# Reading an antibody interface with a HicA family toxin

The starting design is an antibody Fv modelled against a type II toxin-antitoxin system HicA family toxin from the Terrabacteria group. Its light chain lies mainly on the target's helices, while its heavy chain meets the neighbouring loops. All structures and outcomes described here are computed predictions, and none comes from an experiment.

Target sequence: MTRLEKLVELFLRKPSEVSFQDVVKVLEAFGYKERPSKSGHRVFTKMGEYAITVPTVKGRRVKQAYVRKILERLGLEEWYEKQHNP

Starting design: VH: EVQLEQSGAELMKPGASVKISCKATGYTFTSAAMEWIKQRPGHSLEWIGEIQPGDGQTYYNEKVKGKVTFTADASSNTAYMQLSSLTSEDSAVYYCAREGKNGAYWGQGTTLTVSS VL: DIELTQSPATLSVTPGDSVSLSCRASQSVLQAFHWYQQKSHESPRLLIKYVVLSLSGIPSRFSGSGSGTDFTLSINSVETEDFGVYFCQQAYGSHSTFGGGTKLDIK

This is the structural model for those sequences.
Amino acid sequence: MTRLEKLVELFLRKPSEVSFQDVVKVLEAFGYKERPSKSGHRVFTKMGEYAITVPTVKGRRVKQAYVRKILERLGLEEWYEKQHNP
Amino acid sequence: EVQLEQSGAELMKPGASVKISCKATGYTFTSAAMEWIKQRPGHSLEWIGEIQPGDGQTYYNEKVKGKVTFTADASSNTAYMQLSSLTSEDSAVYYCAREGKNGAYWGQGTTLTVSS
Amino acid sequence: DIELTQSPATLSVTPGDSVSLSCRASQSVLQAFHWYQQKSHESPRLLIKYVVLSLSGIPSRFSGSGSGTDFTLSINSVETEDFGVYFCQQAYGSHSTFGGGTKLDIK
């Protein structure tokens, strides 16, 4: 399994939280980039897409609710299945 | 549901300026970037750039620096692209595009013809 | 800029044939890779996003595959409504780029 596949598998287990850096790696692999935000929230944008706001705990952790939103937004369950069951 | 409606076709002379509009309906205008794409007849799609409607931040393809200006009006849910110093190379169909809840949405296109 | 090279430029087929369209990126675009269809006098239509994910309403005969720099759009049993131009897009770099297109024509 690739590093990205392992991260997506981790997200699919629906952990209580994950590291912010792991969220960044997944988002960047799908073309999202963090942009400067005047609100102080961590905001990720991609051409033509809704922005994704990623709330953090102490700047380091991301709670399950937002991991699930990312899974749904990027279609990661179907994406993971197509990597293993083409 | 989600719709992007662009202003009508334009026939312009070299050296003029033109402003193309893209009105969004069916979702919150400020929640996603509005993209602009150029397609000359018989050519591929060319990304021009984007505007973030919420804060007005813009990003341009370096090839169009100085040619194109994006603006947005949140009160009317409308994004604008202005092209200046028009030449025949600017003759193309211009699309606005953005993601919606159920896929990607493209405007119908605005045909710009620049002729002497 | 990340350059996308599509091949072939034109593909002439009979309805019922199965085909593969190729797109190669000048550097890795990871999963930020999409396929569009454009029929004559229409706006582009997103078919496949993130290499493999079909949009709602896209026939199951369309599928995407590939990784990193080499990507393929497959059409199993081409139908008459499938003729048109197909574009690949990368959305990984600082700005997006499109391939030159593959025209799918009736033989």

Binder residues carry H: for the heavy chain or L: for the light chain, and residues without a prefix belong to the target. Numbering runs sequentially along each chain.

In CDR-L1, L:Leu30 rests on Ala29, and L:Gln31 lies against Leu4, Phe30 and Trp79. In CDR-L2, L:Tyr50 meets Phe30, Lys46 and Leu74, while L:Val52 and L:Leu53 cover the area around Trp79. The target's loop from Met47 to Tyr50 faces mostly heavy-chain residues. Salt bridges join L:Lys49 to Glu49 and H:Asp55 to Arg35.

Each round mutates the parent sequence, meaning the best design so far, and is judged against it.

## Round 1

Q: What happens with phenylalanine in place of H:Tyr27 and arginine in place of H:Lys101?

A: The modelled interaction stays about the same, and neither mutation is kept. These positions, in CDR-H1 and CDR-H3 respectively, make no lasting contact with the target before or after. Both mutations are also conservative, preserving an aromatic ring and a positive charge, so the target probably sees little difference.

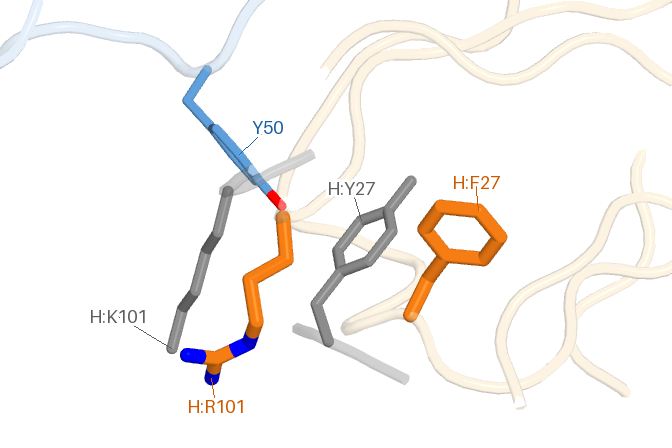
Phenylalanine in place of H:Tyr27 and arginine in place of H:Lys101, shown with Tyr50, with old side chains in gray, new ones in orange and target residues in blue. These views use one predicted model apiece and draw its polar contacts as dashes; the text follows the consensus of the predictions, so the two can differ.

## Round 2

Q: How does the design fare with tryptophan in place of L:Tyr50 and phenylalanine in place of L:Val52?

A: The modelled interaction gets much weaker, so the parent sequence stands. In the parent, L:Tyr50 lies against Phe30 and Leu74 and hydrogen-bonds to Lys46. L:Val52 touches Trp79 and Lys82, with a backbone hydrogen bond to the latter. The variant cannot be placed reliably on the target. Enlarging two nearby CDR-L2 side chains may crowd the interface, but this round cannot assign the loss to either.

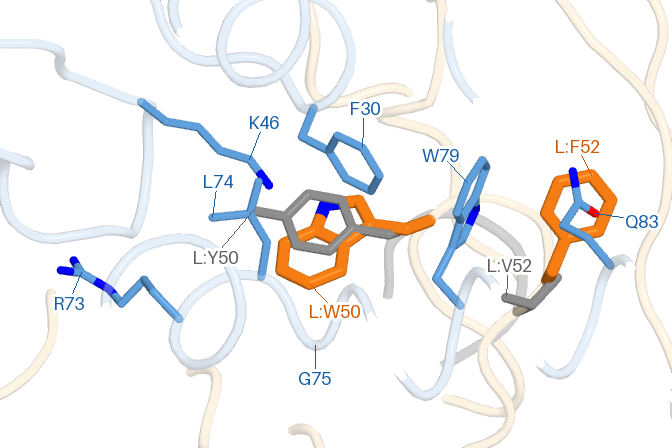
Tryptophan in place of L:Tyr50 and phenylalanine in place of L:Val52, with Phe30, Lys46, Leu74 and Trp79.

## Round 3

Q: What does methionine in place of L:Gln31 do?

A: It weakens the modelled interaction and is dropped. Methionine preserves the backbone-to-backbone hydrogen bond with Ala29 and still lies against Phe30 and Trp79. However, glutamine's contact with Leu4 and its hydrogen bond to Trp79 disappear. A likely reading is that a similarly long side chain without the polar amide gives up these contacts and gains nothing in return.

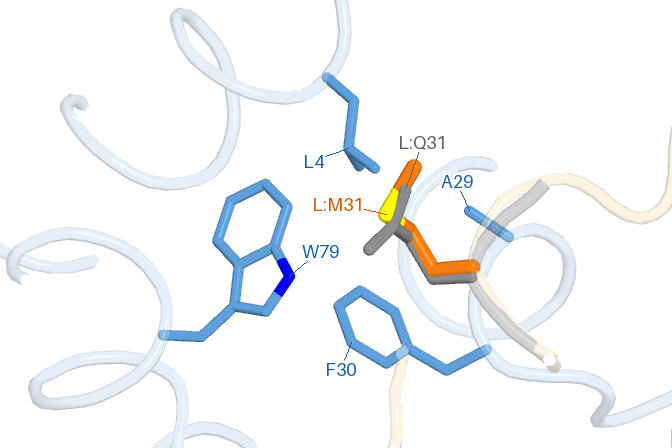
Methionine in place of L:Gln31, with Leu4, Ala29, Phe30 and Trp79.

## Round 4

Q: What follows from valine in place of H:Ala33 and phenylalanine in place of L:Tyr92?

A: There is little change in the modelled interaction, and the parent sequence is retained. The CDR-H1 position only grazes Gly48 and Glu49 with either side chain, and the CDR-L3 ring likewise skims Glu28 and Lys33 with or without its hydroxyl. Nearby, H:Ala32 loses contact with Tyr50. These marginal contacts seem to count for little here.

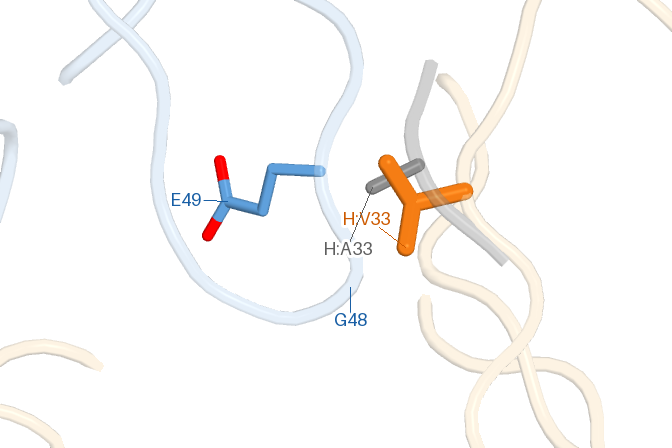
Valine in place of H:Ala33, with Gly48 and Glu49.

## Round 5

Q: What is the effect of aspartate in place of L:Leu53?

A: The modelled interaction becomes far weaker, and leucine stays. This CDR-L2 leucine nestles against Gly75, Glu78 and Trp79, whereas the variant has no dependable predicted placement. Aspartate offers less nonpolar surface and would bring a negative charge close to Glu78, either of which could explain the loss.

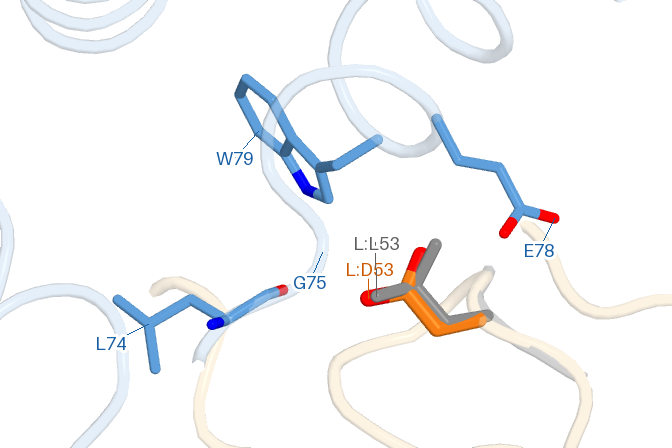
Aspartate in place of L:Leu53, overlaid on the parent's pose, with Leu74, Gly75, Glu78 and Trp79.

## Round 6

Q: How does serine in place of L:Val52 compare with the parent sequence?

A: It makes the modelled interaction much weaker and is discarded. Valine's branched hydrocarbon sits against Trp79 and Lys82 on a target helix. With serine, the arrangement of the complex becomes uncertain. Serine could in principle still make the backbone hydrogen bond to Lys82, so lost nonpolar packing is the more plausible cause.

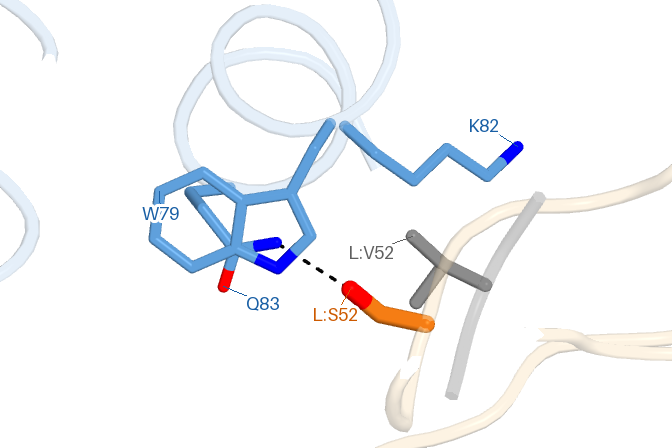
Serine in place of L:Val52, with Trp79, Lys82 and Gln83.

## Round 7

Q: What happens with alanine in place of L:Gln31 and aspartate in place of L:Ala91?

A: The modelled interaction gets much stronger, and both mutations enter the parent sequence. In CDR-L3, L:Ala91 scarcely reaches Gly31 and Lys46, but aspartate forms a salt bridge with that lysine's positive charge. L:Ala31 keeps the backbone bond to Ala29 and the packing against Phe30 and Trp79, while giving up Leu4 and the hydrogen bond to Trp79. Elsewhere, L:Tyr50 gains a backbone hydrogen bond to Trp79, and L:Tyr92 settles against Glu28.

The salt bridge is an attractive explanation, and the small alanine may also let the loops sit closer. Since the mutations arrive together, neither can take the credit alone.

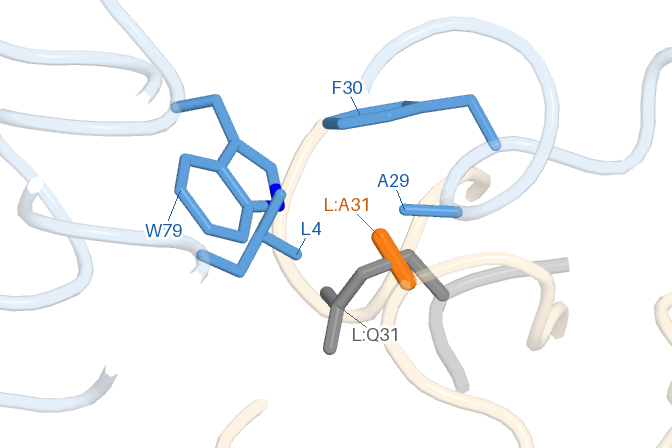
Alanine in place of L:Gln31, with Leu4, Ala29, Phe30 and Trp79.

## Round 8

Q: What does leucine in place of L:Tyr50 do?

A: A far weaker modelled interaction results, and the mutation is not kept. Leucine retains the contact with Phe30 and the backbone bond to Trp79, but loses Leu74 and the hydrogen bond to Lys46. L:Leu53 also parts from Gly75. Hydrophobicity alone appears insufficient at a site that tyrosine serves with a broad ring and a polar group.

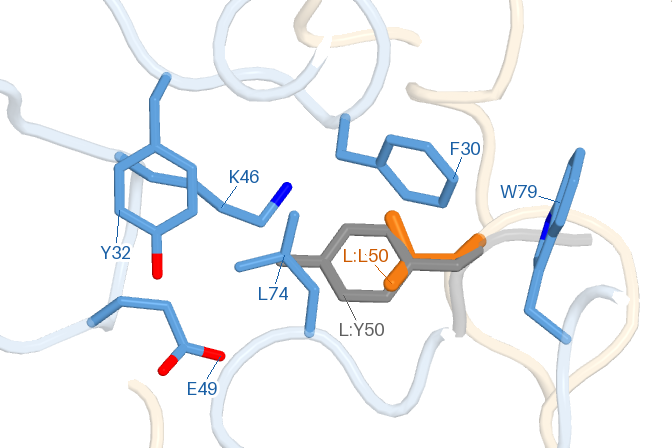
Leucine in place of L:Tyr50, with Phe30, Lys46, Glu49, Leu74 and Trp79.

## Round 9

Q: What follows from threonine in place of L:Gly93?

A: The modelled interaction holds roughly level, so glycine remains. Glycine at this CDR-L3 position just brushes Lys33, and threonine has no consistent target partner. H:Tyr59 gains contact with Met47 while L:Tyr92 loses Glu28, shifts that may offset each other.

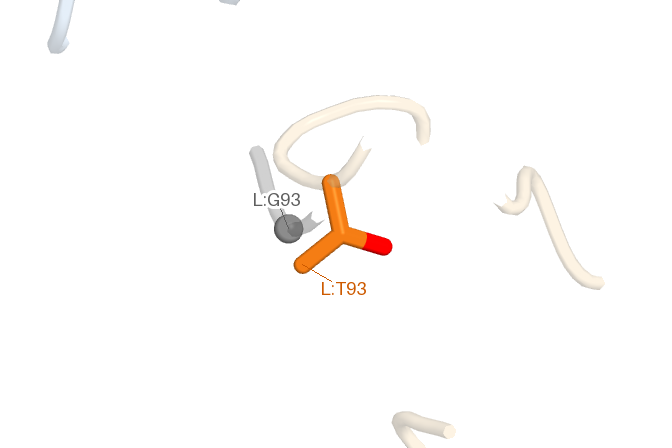
Threonine in place of L:Gly93, with no target residue near enough to be drawn.

## Round 10

Q: How does the design fare with tryptophan in place of L:Tyr50?

A: The modelled interaction gets stronger, and tryptophan is carried forward. It keeps the packing on Phe30 and Leu74 and the backbone bond to Trp79. Tyrosine's hydrogen bond to Lys46 gives way to one with the backbone of Phe30, and the larger ring now lies against Lys46 and Glu49. The indole's broad face and NH donor plausibly suit this meeting point of helices and loop.

The heavy chain adjusts too. H:Glu50 forms a salt bridge with Arg35, H:Trp106 reaches Met47, and Tyr50 exchanges H:Ser31 for H:Glu99. That glutamate loses its backbone bond to Gly48 but also its close approach to the like charge of Glu49. In hindsight, suspicion in round 2 falls on L:Phe52 or the combination, although the parent sequence differs.

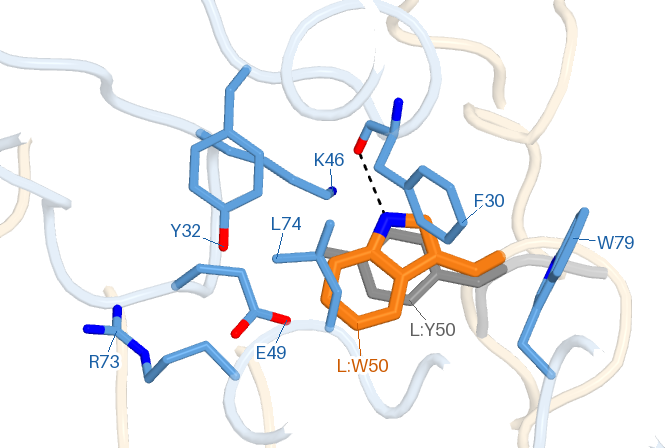
Tryptophan in place of L:Tyr50, with Phe30, Lys46, Glu49, Leu74 and Trp79.

## Round 11

Q: What is the effect of lysine in place of L:Trp50?

A: The modelled interaction weakens sharply, and tryptophan stays. Lysine holds on to only the Phe30 packing and the backbone bond to Trp79. The salt bridge from L:Lys49 to Glu49 breaks, H:Glu99 again nears the charge of Glu49, and contacts from H:Trp106 to Met47 and L:Tyr92 to Ala29 vanish. A slim, flexible chain probably cannot fill the ring's space, and its charge may be unwelcome beside Lys46.

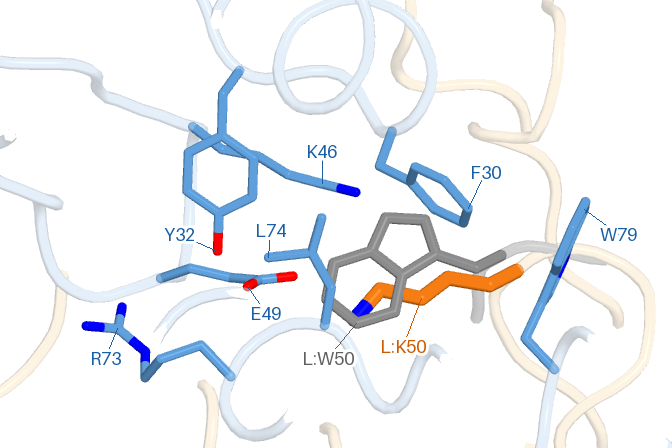
Lysine in place of L:Trp50, with Phe30, Lys46, Glu49, Arg73, Leu74 and Trp79.

## Round 12

Q: What does serine in place of H:Gln57 do?

A: It strengthens the modelled interaction and joins the parent sequence. The CDR-H2 glutamine makes only glancing contact with Pro36, and serine makes no persistent contact at all. The contacts do not explain this gain.

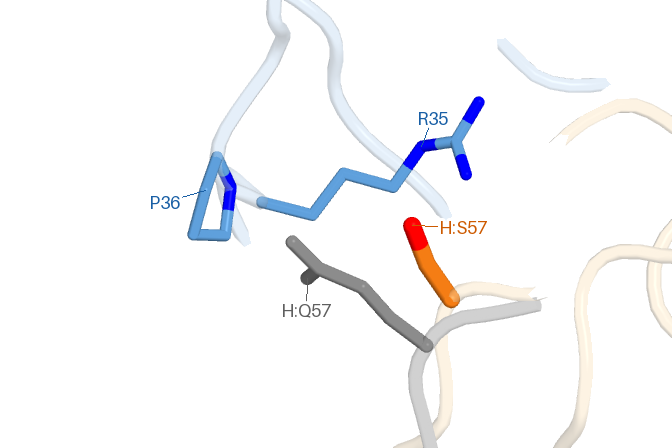
Serine in place of H:Gln57, with Arg35 and Pro36.

## Round 13

Q: What happens with threonine in place of H:Ser57 and valine in place of L:Leu30?

A: Together they weaken the modelled interaction, and both are dropped. Neither serine nor threonine engages the target steadily. In CDR-L1, valine keeps leucine's contact with Ala29 and even adds Leu4. The contacts reveal neither the cause nor the mutation responsible, a reminder that touching more of the target need not improve a prediction.

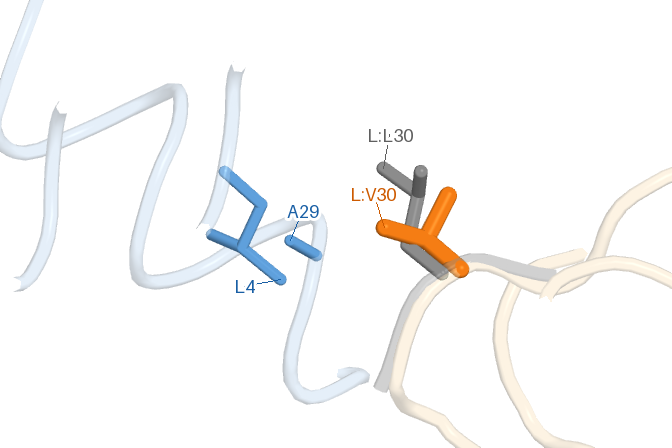
Valine in place of L:Leu30, with Leu4 and Ala29.

## Round 14

Q: How does tyrosine in place of L:Lys49 compare with the parent sequence?

A: The modelled interaction comes out weaker, so lysine is retained. This framework lysine pairs with the target's Glu49, while uncharged tyrosine finds no stable partner. H:Ile37 loses its packing on Met47, as does H:Glu99 on Gly48 and Glu49. In exchange, H:Ser31 meets Tyr50, L:Ser96 meets Met47, and H:Glu35 hydrogen-bonds to the backbone of Gly48. These gains apparently fail to make up for the lost salt bridge and packing.

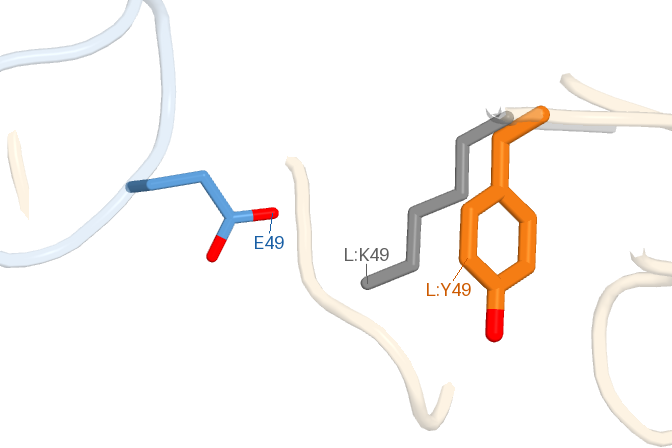
Tyrosine in place of L:Lys49, with the target's Glu49.

## Round 15

Q: What follows from methionine in place of both H:Glu99 and L:Ala31?

A: The modelled interaction gets far weaker, and the parent sequence stands. In CDR-H3, glutamate lies along Gly48, Glu49 and Tyr50, whereas methionine engages only Gly48, through packing and a backbone bond. L:Met31 has the same partners as alanine, but neighbouring L:Ala32 loses Phe30. Met47 slips away from H:Ile37 and H:Trp106, although H:Ser31 gains Tyr50 and H:Glu35 bonds to the Gly48 backbone. Round 3 also disfavors L:Met31, yet either mutation could contribute here.

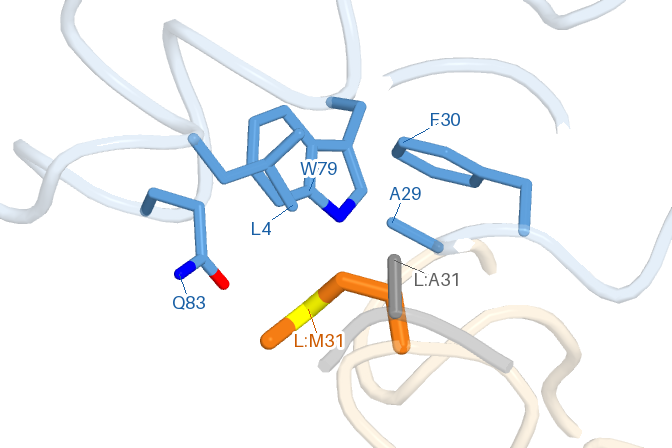
Methionine in place of L:Ala31, with Leu4, Ala29, Phe30, Trp79 and Gln83.

## Round 16

Q: What is the effect of phenylalanine in place of L:Ala32 and asparagine in place of L:Leu53?

A: The pair leaves the modelled interaction much weaker, and neither is kept. L:Ala32 sits close to a target helix, bonding backbone to backbone with Ala29 and touching Phe30, while L:Leu53 covers Gly75, Glu78 and Trp79. No trustworthy pose emerges for the variant. The ring may not fit alanine's space, and polar asparagine may share aspartate's difficulty in replacing leucine, but the effects cannot be separated.

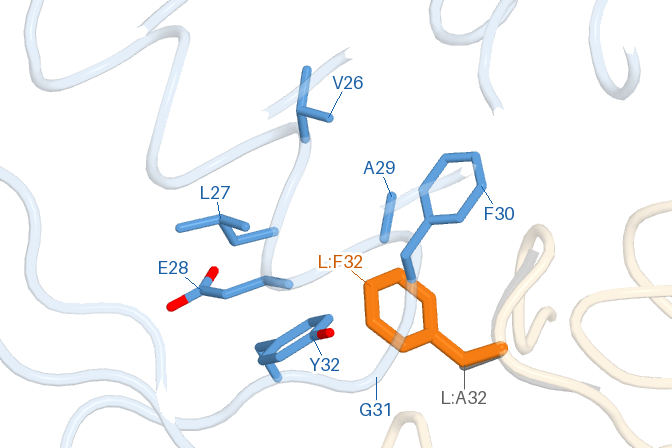
Phenylalanine in place of L:Ala32, overlaid on the parent's pose, with target residues Val26 through Tyr32.

## What this target wants from a binder

The best design is the one from round 12, with a far stronger modelled interaction than the start and a confidently predicted interface. It carries alanine in place of L:Gln31, tryptophan in place of L:Tyr50, aspartate in place of L:Ala91 and serine in place of H:Gln57.

Final design: VH: EVQLEQSGAELMKPGASVKISCKATGYTFTSAAMEWIKQRPGHSLEWIGEIQPGDGSTYYNEKVKGKVTFTADASSNTAYMQLSSLTSEDSAVYYCAREGKNGAYWGQGTTLTVSS VL: DIELTQSPATLSVTPGDSVSLSCRASQSVLAAFHWYQQKSHESPRLLIKWVVLSLSGIPSRFSGSGSGTDFTLSINSVETEDFGVYFCQQDYGSHSTFGGGTKLDIK

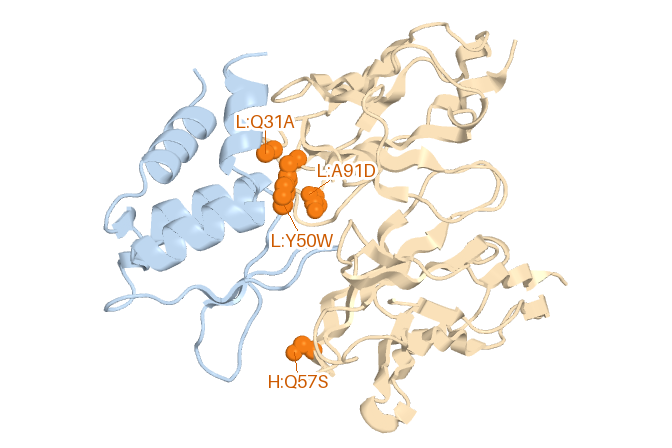
The whole final complex, with the target in pale blue, the binder in pale orange and side chains that differ from the start as orange spheres.

The predictions favor a light chain that covers the patch around Phe30, Leu74 and Trp79. At its centre they prefer a large aromatic side chain able to hydrogen-bond, with L:Trp50 the best of those tried, supported by nonpolar L:Val52 and L:Leu53. Small L:Ala31 and L:Ala32 bond to the backbone of Ala29 and rest against Phe30.

Along the target's loop, the predictions favor complementary charges: L:Lys49 for Glu49 and L:Asp91 for Lys46, though the benefit of L:Asp91 is seen only together with L:Ala31. H:Glu35, H:Ile37 and H:Trp106 surround Met47, and H:Glu99 lines Gly48 through Tyr50. H:Ser57 is preferred to glutamine without an evident structural reason.

The predictions disfavor leucine or lysine in place of L:Trp50, small polar or acidic replacements in the nonpolar pair L:Val52 and L:Leu53, methionine at L:31, and tyrosine in place of L:Lys49. Phenylalanine at L:32 or L:52 also deserves caution, though each is tested only alongside another mutation.